Nanobody mutations against a bacterial KTSC domain-containing protein

Target, a KTSC domain-containing protein: MEFPRSSVIKSADYDPEARTLDVTFRTDRRYTYFGVPDHVFDALVTASSAGEYFNTHIRDHYESERH

Starting nanobody: QLQLVESGGGLVQAGGSLRLSCTASGRTYLMGWFRQGPGKEREFVASIIILLGLTYYADSVKGRFTISRDNAKNTLYLQMNSLKSEDTAVYYCAKLKVSFTESDAKSIEGANVWGKGTRVTVSS

Modelled complex:
Amino acid sequence: MEFPRSSVIKSADYDPEARTLDVTFRTDRRYTYFGVPDHVFDALVTASSAGEYFNTHIRDHYESERH
Amino acid sequence: QLQLVESGGGLVQAGGSLRLSCTASGRTYLMGWFRQGPGKEREFVASIIILLGLTYYADSVKGRFTISRDNAKNTLYLQMNSLKSEDTAVYYCAKLKVSFTESDAKSIEGANVWGKGTRVTVSS
């Protein structure tokens, strides 16, 4: 299986206890998404296109804060 | 707070083998081993994306070291075979942020939780 690639996101740091998802975009902007369940992050990590999954299921679906 | 505890370090003769363990206090997604030899910068050794089973190795250890995970015990392993004197270092377990580029999956900059380290000495 090839390493997942994305034209949208560079990296993500998920805290399952806090349910917070810190995303670094390829533009180097950073956002924190709140209330993200484990299964959503699991799906992001395993998606064939992480950027497409993020845009469809995470962006605008959770409260967020820009860094 | 996530805590990482390494064990299994020790003194071993060149050509020998050693297995390191790292127990995590919580769920992790990308874990790795790094090492710091005498007078050197800490360097990448191996990493694993747990959900995918994808592994990465530094060229210097490829074919000799194997990273693996026991999910039931929440424990990361590093099997080190054919050890050389150059492998002498303090070995650190780390949690990395999940990368969507290969270079970041091997990067010390992605590591944001560290264990205390376990010392490996390879004698000739």

All structures and outcomes here are computed predictions, not measurements, and real binding may differ.

Round 1. Problem: What does E102→Q do to the starting binder? Solution: Predicted affinity is about the same, so the start remains the running best. The glutamate rests against target F3, while the glutamine only grazes it. Neither that packing nor the negative charge appears to matter much.

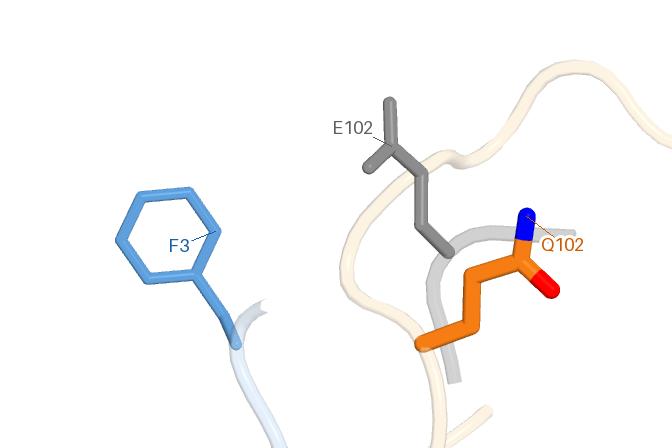
E102→Q beside target F3, with the old side chain gray, the new one orange and target residues blue. Throughout, dashed lines are the polar contacts of just the one model drawn; only those that persist from model to model count as bonds in the text.

Round 2. Problem: How does F100→K fare? Solution: It is predicted to bind far worse. The phenylalanine nestles among target S6, I9, K10, S11, A12, L44 and A50, and its backbone hydrogen-bonds to that of K10. The lysine variant cannot be placed reliably, probably because a flexible, charged chain suits this partly hydrophobic pocket poorly.

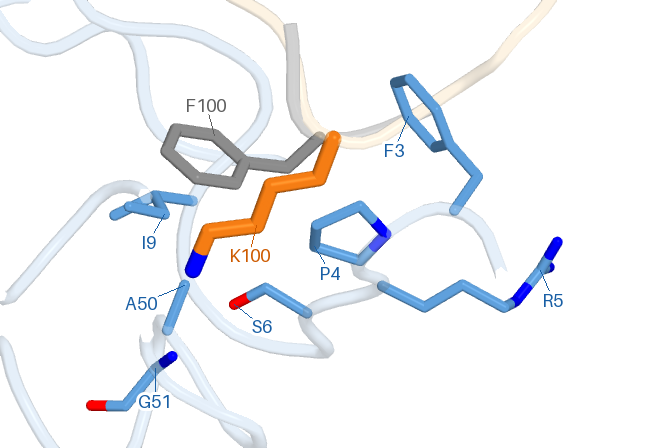
F100→K overlaid on the earlier pose, near target S6, I9 and A50.

Round 3. Problem: What follows from S99→N? Solution: Predicted affinity decreases sharply. Serine only brushes target F3, K10 and S11, yet asparagine leaves the binding mode uncertain. The flanking binder residues, V98 and F100, pair with the target's backbone, so a larger side chain between them may disturb that arrangement.

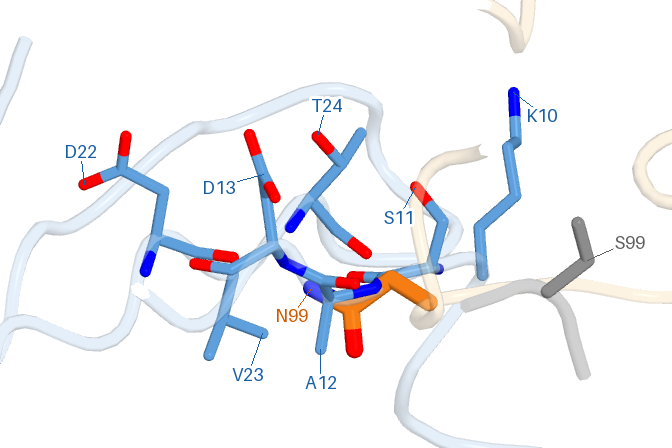
S99→N on the earlier pose, with target K10, S11 and A12.

Round 4. Problem: How does Y29→H compare with the running best? Solution: The two are roughly level by the score, and tyrosine stays. Histidine preserves the packing against target F41 and the hydrogen bond to D42, but gives up Y14. Binder R27 also loses its salt bridge to target D38. A smaller aromatic ring seems adequate here.

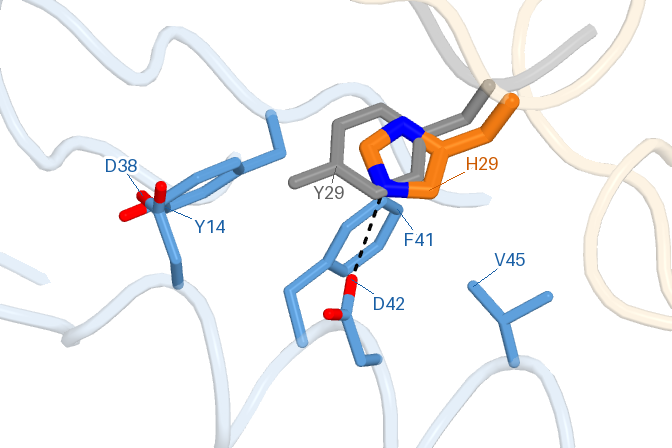
Y29→H with target Y14, D38, F41 and D42.

Round 5. Problem: What is the effect of T101→S? Solution: It is predicted to improve binding and becomes the running best. Threonine lightly touches target F3 and K10, whereas serine skims P4 and R26. Binder K97 stops packing against target S11, and binder F100 against target K10. Removing a methyl group may let the loop settle differently, but the contacts do not explain the gain.

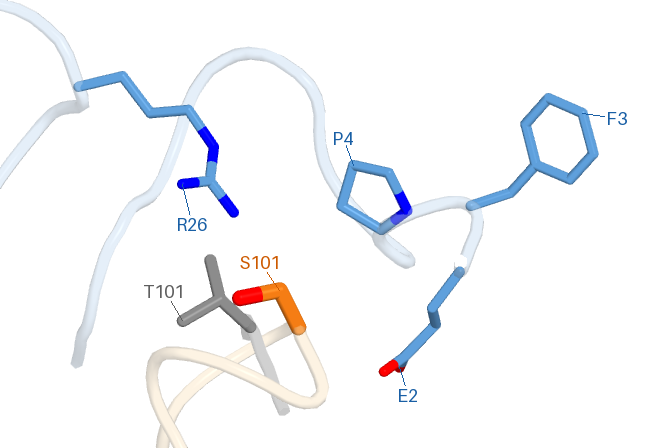
T101→S among target E2, F3, P4 and R26.

Round 6. Problem: What happens with V98→I? Solution: Predicted affinity decreases, so valine is retained. Both residues form a backbone hydrogen bond with target A12 and lie against F41, but isoleucine loses contact with V45. Its extra carbon apparently fits this face of the target helix less well.

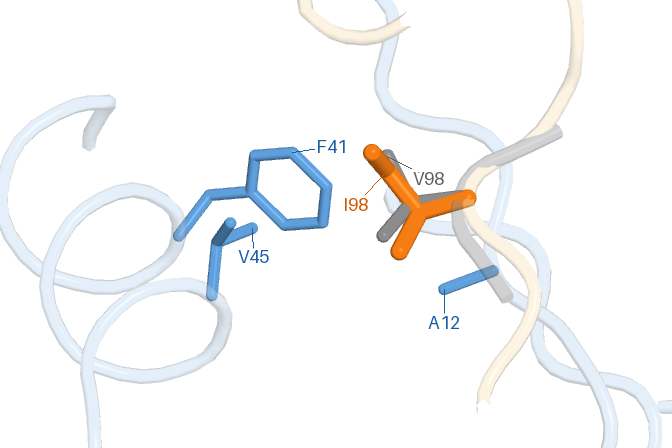
V98→I with target A12, F41 and V45.

Round 7. Problem: Where does R27→L leave the design? Solution: It is far inferior by the score. In the running best, the arginine forms a salt bridge with target D42. Leucine cannot pair with that acidic helix residue, which may be why no dependable complex emerges.

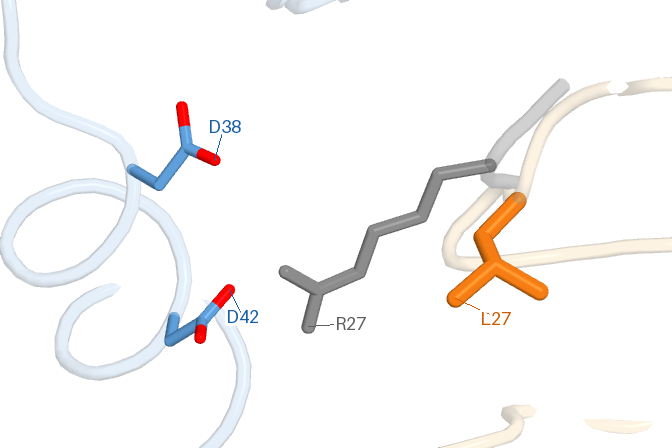
R27→L superimposed on the earlier pose, beside target D38 and D42.

Round 8. Problem: What comes of F100→Y/A111→V? Solution: The pair brings a large predicted loss. Binder F100 sits against target R5, S6, I9, S11, L44 and A50, while binder A111 has no lasting contact. The variant has no trustworthy placement. A hydroxyl crowding the pocket is a plausible cause, though neither mutation is tested alone.

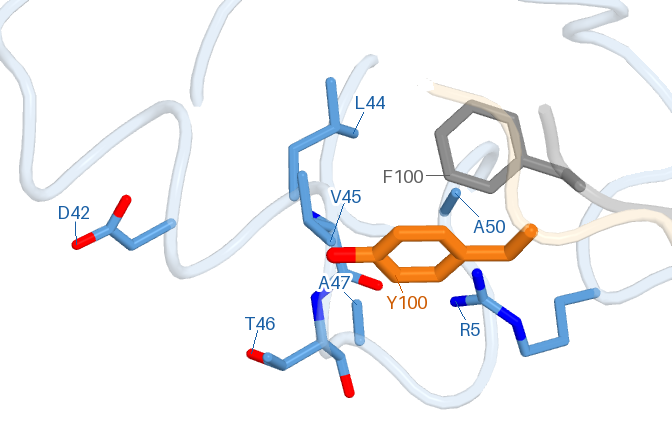
F100→Y on the earlier pose, near target R5, L44 and A50.

Round 9. Problem: How does the binder respond to S99→R? Solution: It is predicted to bind worse. Arginine packs against target S11, where serine only grazes K10 and S11. The added contact brings no net benefit, and as with asparagine, extra bulk may be unwelcome in this stretch of loop.

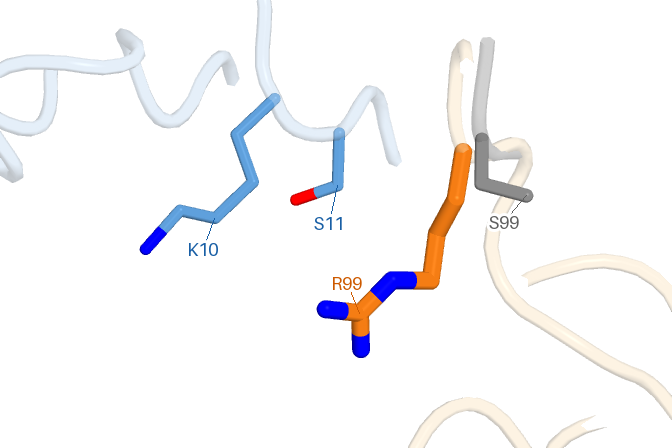
S99→R beside target K10 and S11.

Round 10. Problem: What does Y29→I/I49→Y do? Solution: It is predicted to impair binding severely. Beforehand, binder Y29 leans on target Y14 and F41, and binder I49 just reaches target V45. Afterwards, the binder's position is unresolved. Losing a ring at 29, adding bulk at 49, or both could be responsible.

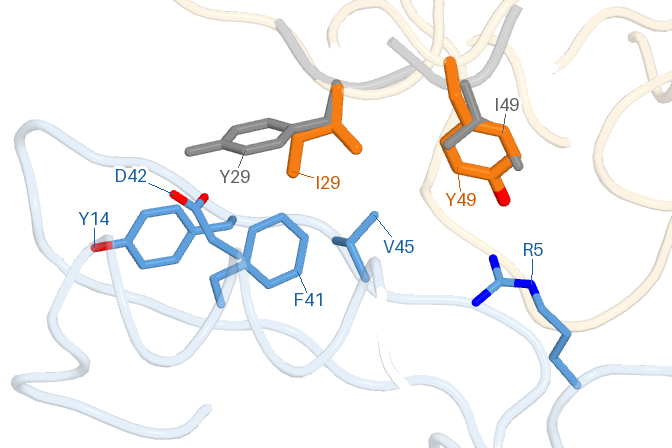
Y29→I/I49→Y overlaid on the earlier pose, with target Y14, F41 and V45.

Round 11. Problem: What is the outcome of L52→D? Solution: Predicted affinity decreases steeply. Leucine rests on target T46, whereas aspartate finds no stable partner. New hydrogen bonds from binder S101 and S103 to target E2 do not compensate. A short, charged side chain probably cannot replace leucine's nonpolar contact with the helix.

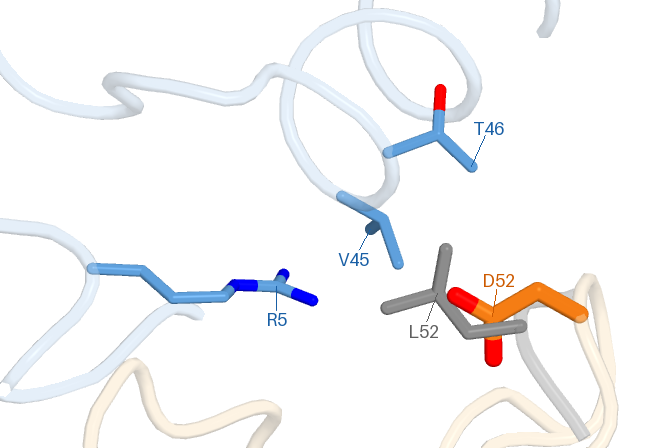
L52→D with target R5, V45 and T46.

Round 12. Problem: How does L52→I/F100→Y perform? Solution: This variant is predicted to bind much worse. Binder L52 meets target T46 and binder F100 fills the pocket by target I9, L44 and A50, but the mutated pair yields no credible complex. The tyrosine shared with round 8 is a natural suspect, although isoleucine may also contribute.

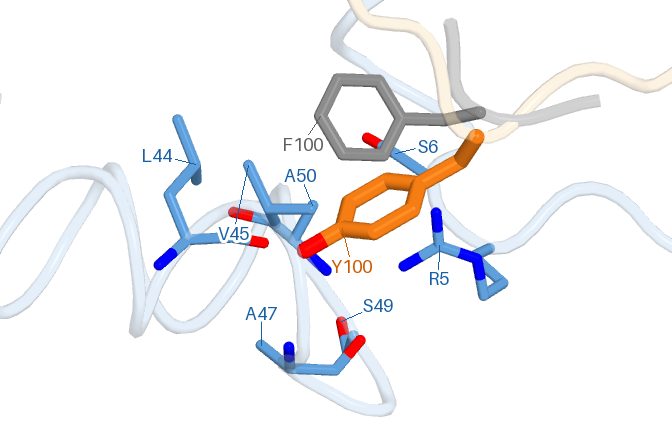
F100→Y placed on the earlier pose, among target S6, L44 and A50.

Round 13. Problem: What results from L96→Q? Solution: Predicted affinity increases, and the mutation joins T101→S in the running best. Neither leucine nor glutamine touches the target consistently, so the contacts offer no explanation. An indirect effect on the shape of the binding loop is possible.

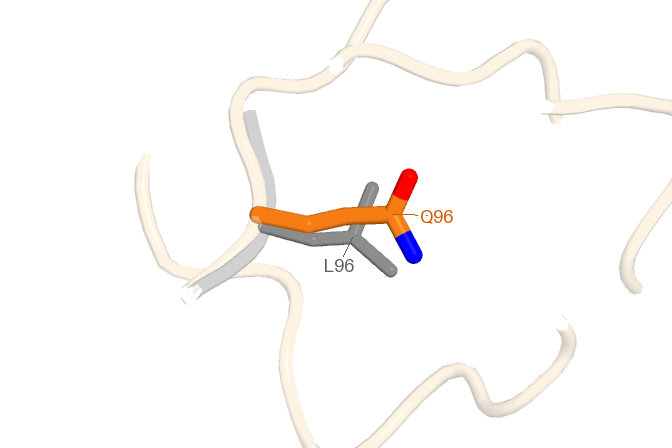
L96→Q, with no target residue close enough to draw.

Round 14. Problem: What happens with K97→D/I108→L? Solution: A large predicted loss follows. Binder K97 lies against target S11 and D13, while binder I108 makes no regular contact. The variant cannot be positioned with confidence. Repulsion between the new aspartate and target D13 is a reasonable guess, but the two mutations are not separated.

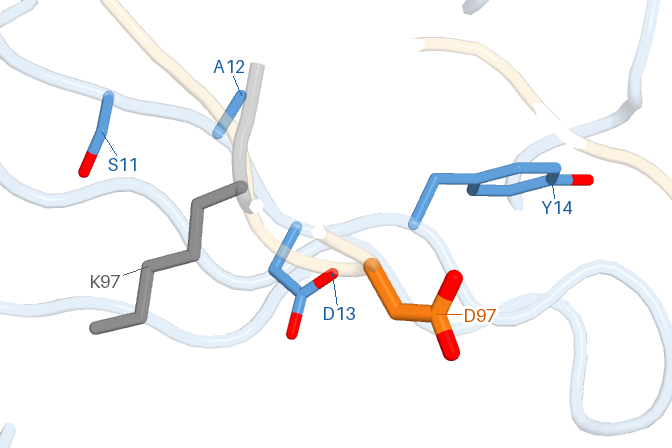
K97→D on the earlier pose, beside target S11, A12, D13 and Y14.

Round 15. Problem: How does L30→A/A105→S fare? Solution: It is superior by the score, and both mutations enter the running best. Neither position holds a target contact before or after. Elsewhere, binder Y29 gains packing with target P16, binder L52 with target V45, and binder S99 adds a backbone hydrogen bond to target R5, while binder F100 loses target L44. The pair may help by repositioning the loops, with each mutation's share unknown.

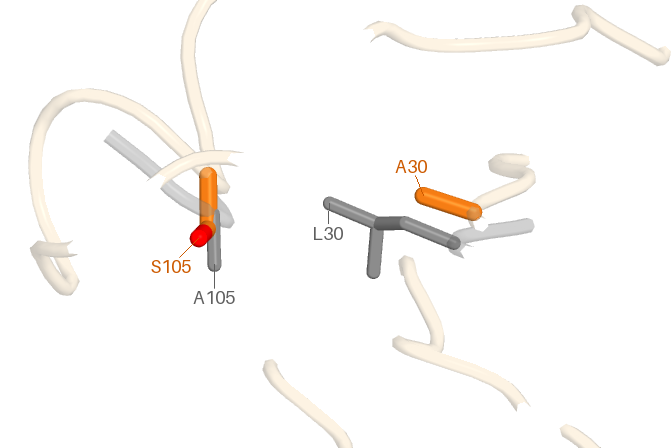
L30→A/A105→S, with no target residue near enough to show.

Round 16. Problem: What is the effect of L52→W/S99→T? Solution: It is predicted to impair binding. Tryptophan keeps target T46 but trades V45 for M1, F3 and P4. Threonine loses serine's backbone hydrogen bond to target R5 and only brushes F3, K10 and S11. Binder F100 gains packing with target A12 but loses backbone hydrogen bonds to target R5, K10 and R26, which may outweigh the new contacts. Either mutation could be the cause.

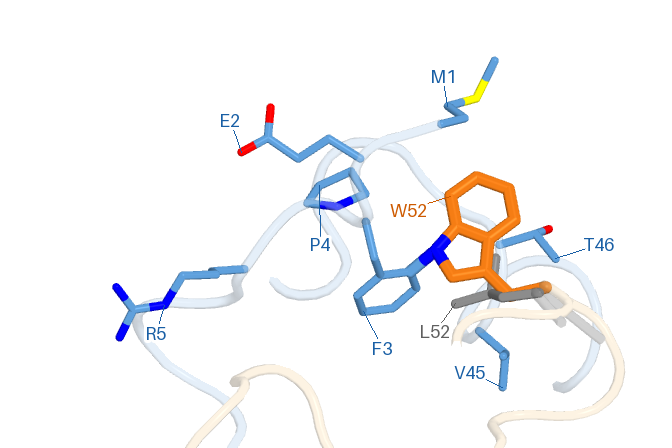
L52→W with target M1, F3, P4, V45 and T46.

Round 17. Problem: What does R27→Y/L52→H bring? Solution: Predicted affinity decreases, and the running best stands. Tyrosine forfeits arginine's salt bridges to target D38 and D42 and finds nothing in their place. Histidine still lies on target V45 and T46, adding a hydrogen bond to the V45 backbone. Binder F100 picks up target A12, but hydrogen bonds disappear from binder S99 and F100 to target R5, and from binder S101 to target E2. Lost charge pairing would fit round 7, though it is not isolated here.

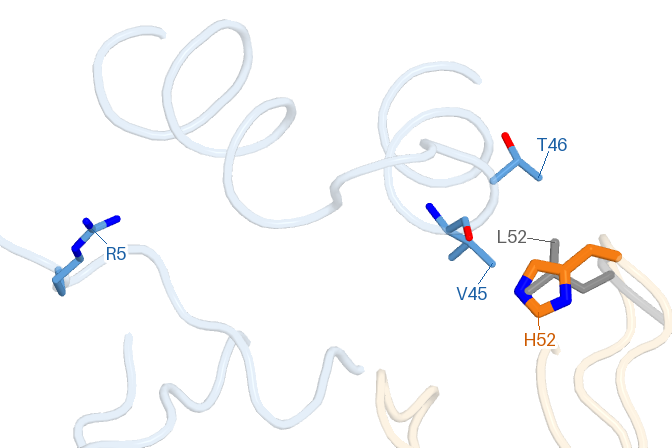
L52→H beside target R5, V45 and T46.

The overall best carries L30→A/L96→Q/T101→S/A105→S and is predicted to bind far better than the start, with a confidently modelled interface.

Final nanobody: QLQLVESGGGLVQAGGSLRLSCTASGRTYAMGWFRQGPGKEREFVASIIILLGLTYYADSVKGRFTISRDNAKNTLYLQMNSLKSEDTAVYYCAKQKVSFSESDSKSIEGANVWGKGTRVTVSS

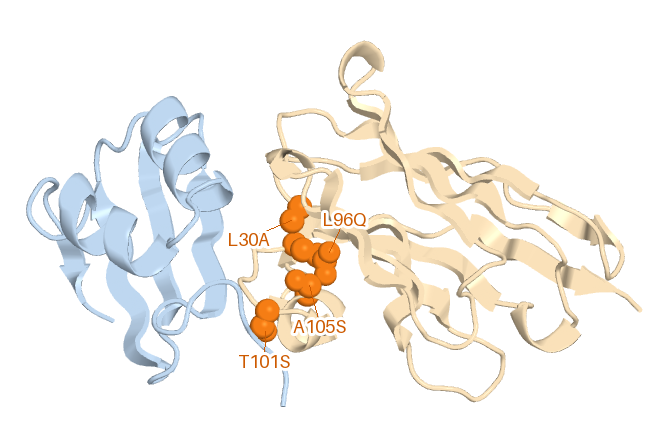
The whole final complex, with the target pale blue, the binder pale orange and side chains that differ from the start as orange spheres.

The predictions favor a binder whose long loop pairs with the target's backbone, V98 with target A12 and F100 with target R5 and K10. They prefer valine at 98 against target F41 and V45, a small serine at 99, and phenylalanine at 100 in the pocket by target I9 and A50. Serine suits 101, where it hydrogen-bonds to target E2 in the final model. Salt bridges from binder K95 to target D13 and binder D104 to target R26 flank this segment, though neither binder residue is varied.

Along the target helix, the predictions favor arginine at binder position 27 for target D38 and D42, an aromatic ring at 29 for target F41, and leucine at 52 for target V45 and T46. Away from direct contact, they favor binder Q96 and the A30/S105 pair. They disfavor extra bulk at 98 or 99, lysine at 100, aspartate at 52 and removal of the positive charge at 27. Tyrosine at 100 and aspartate at 97 also look worth avoiding, although that evidence comes only from paired mutations.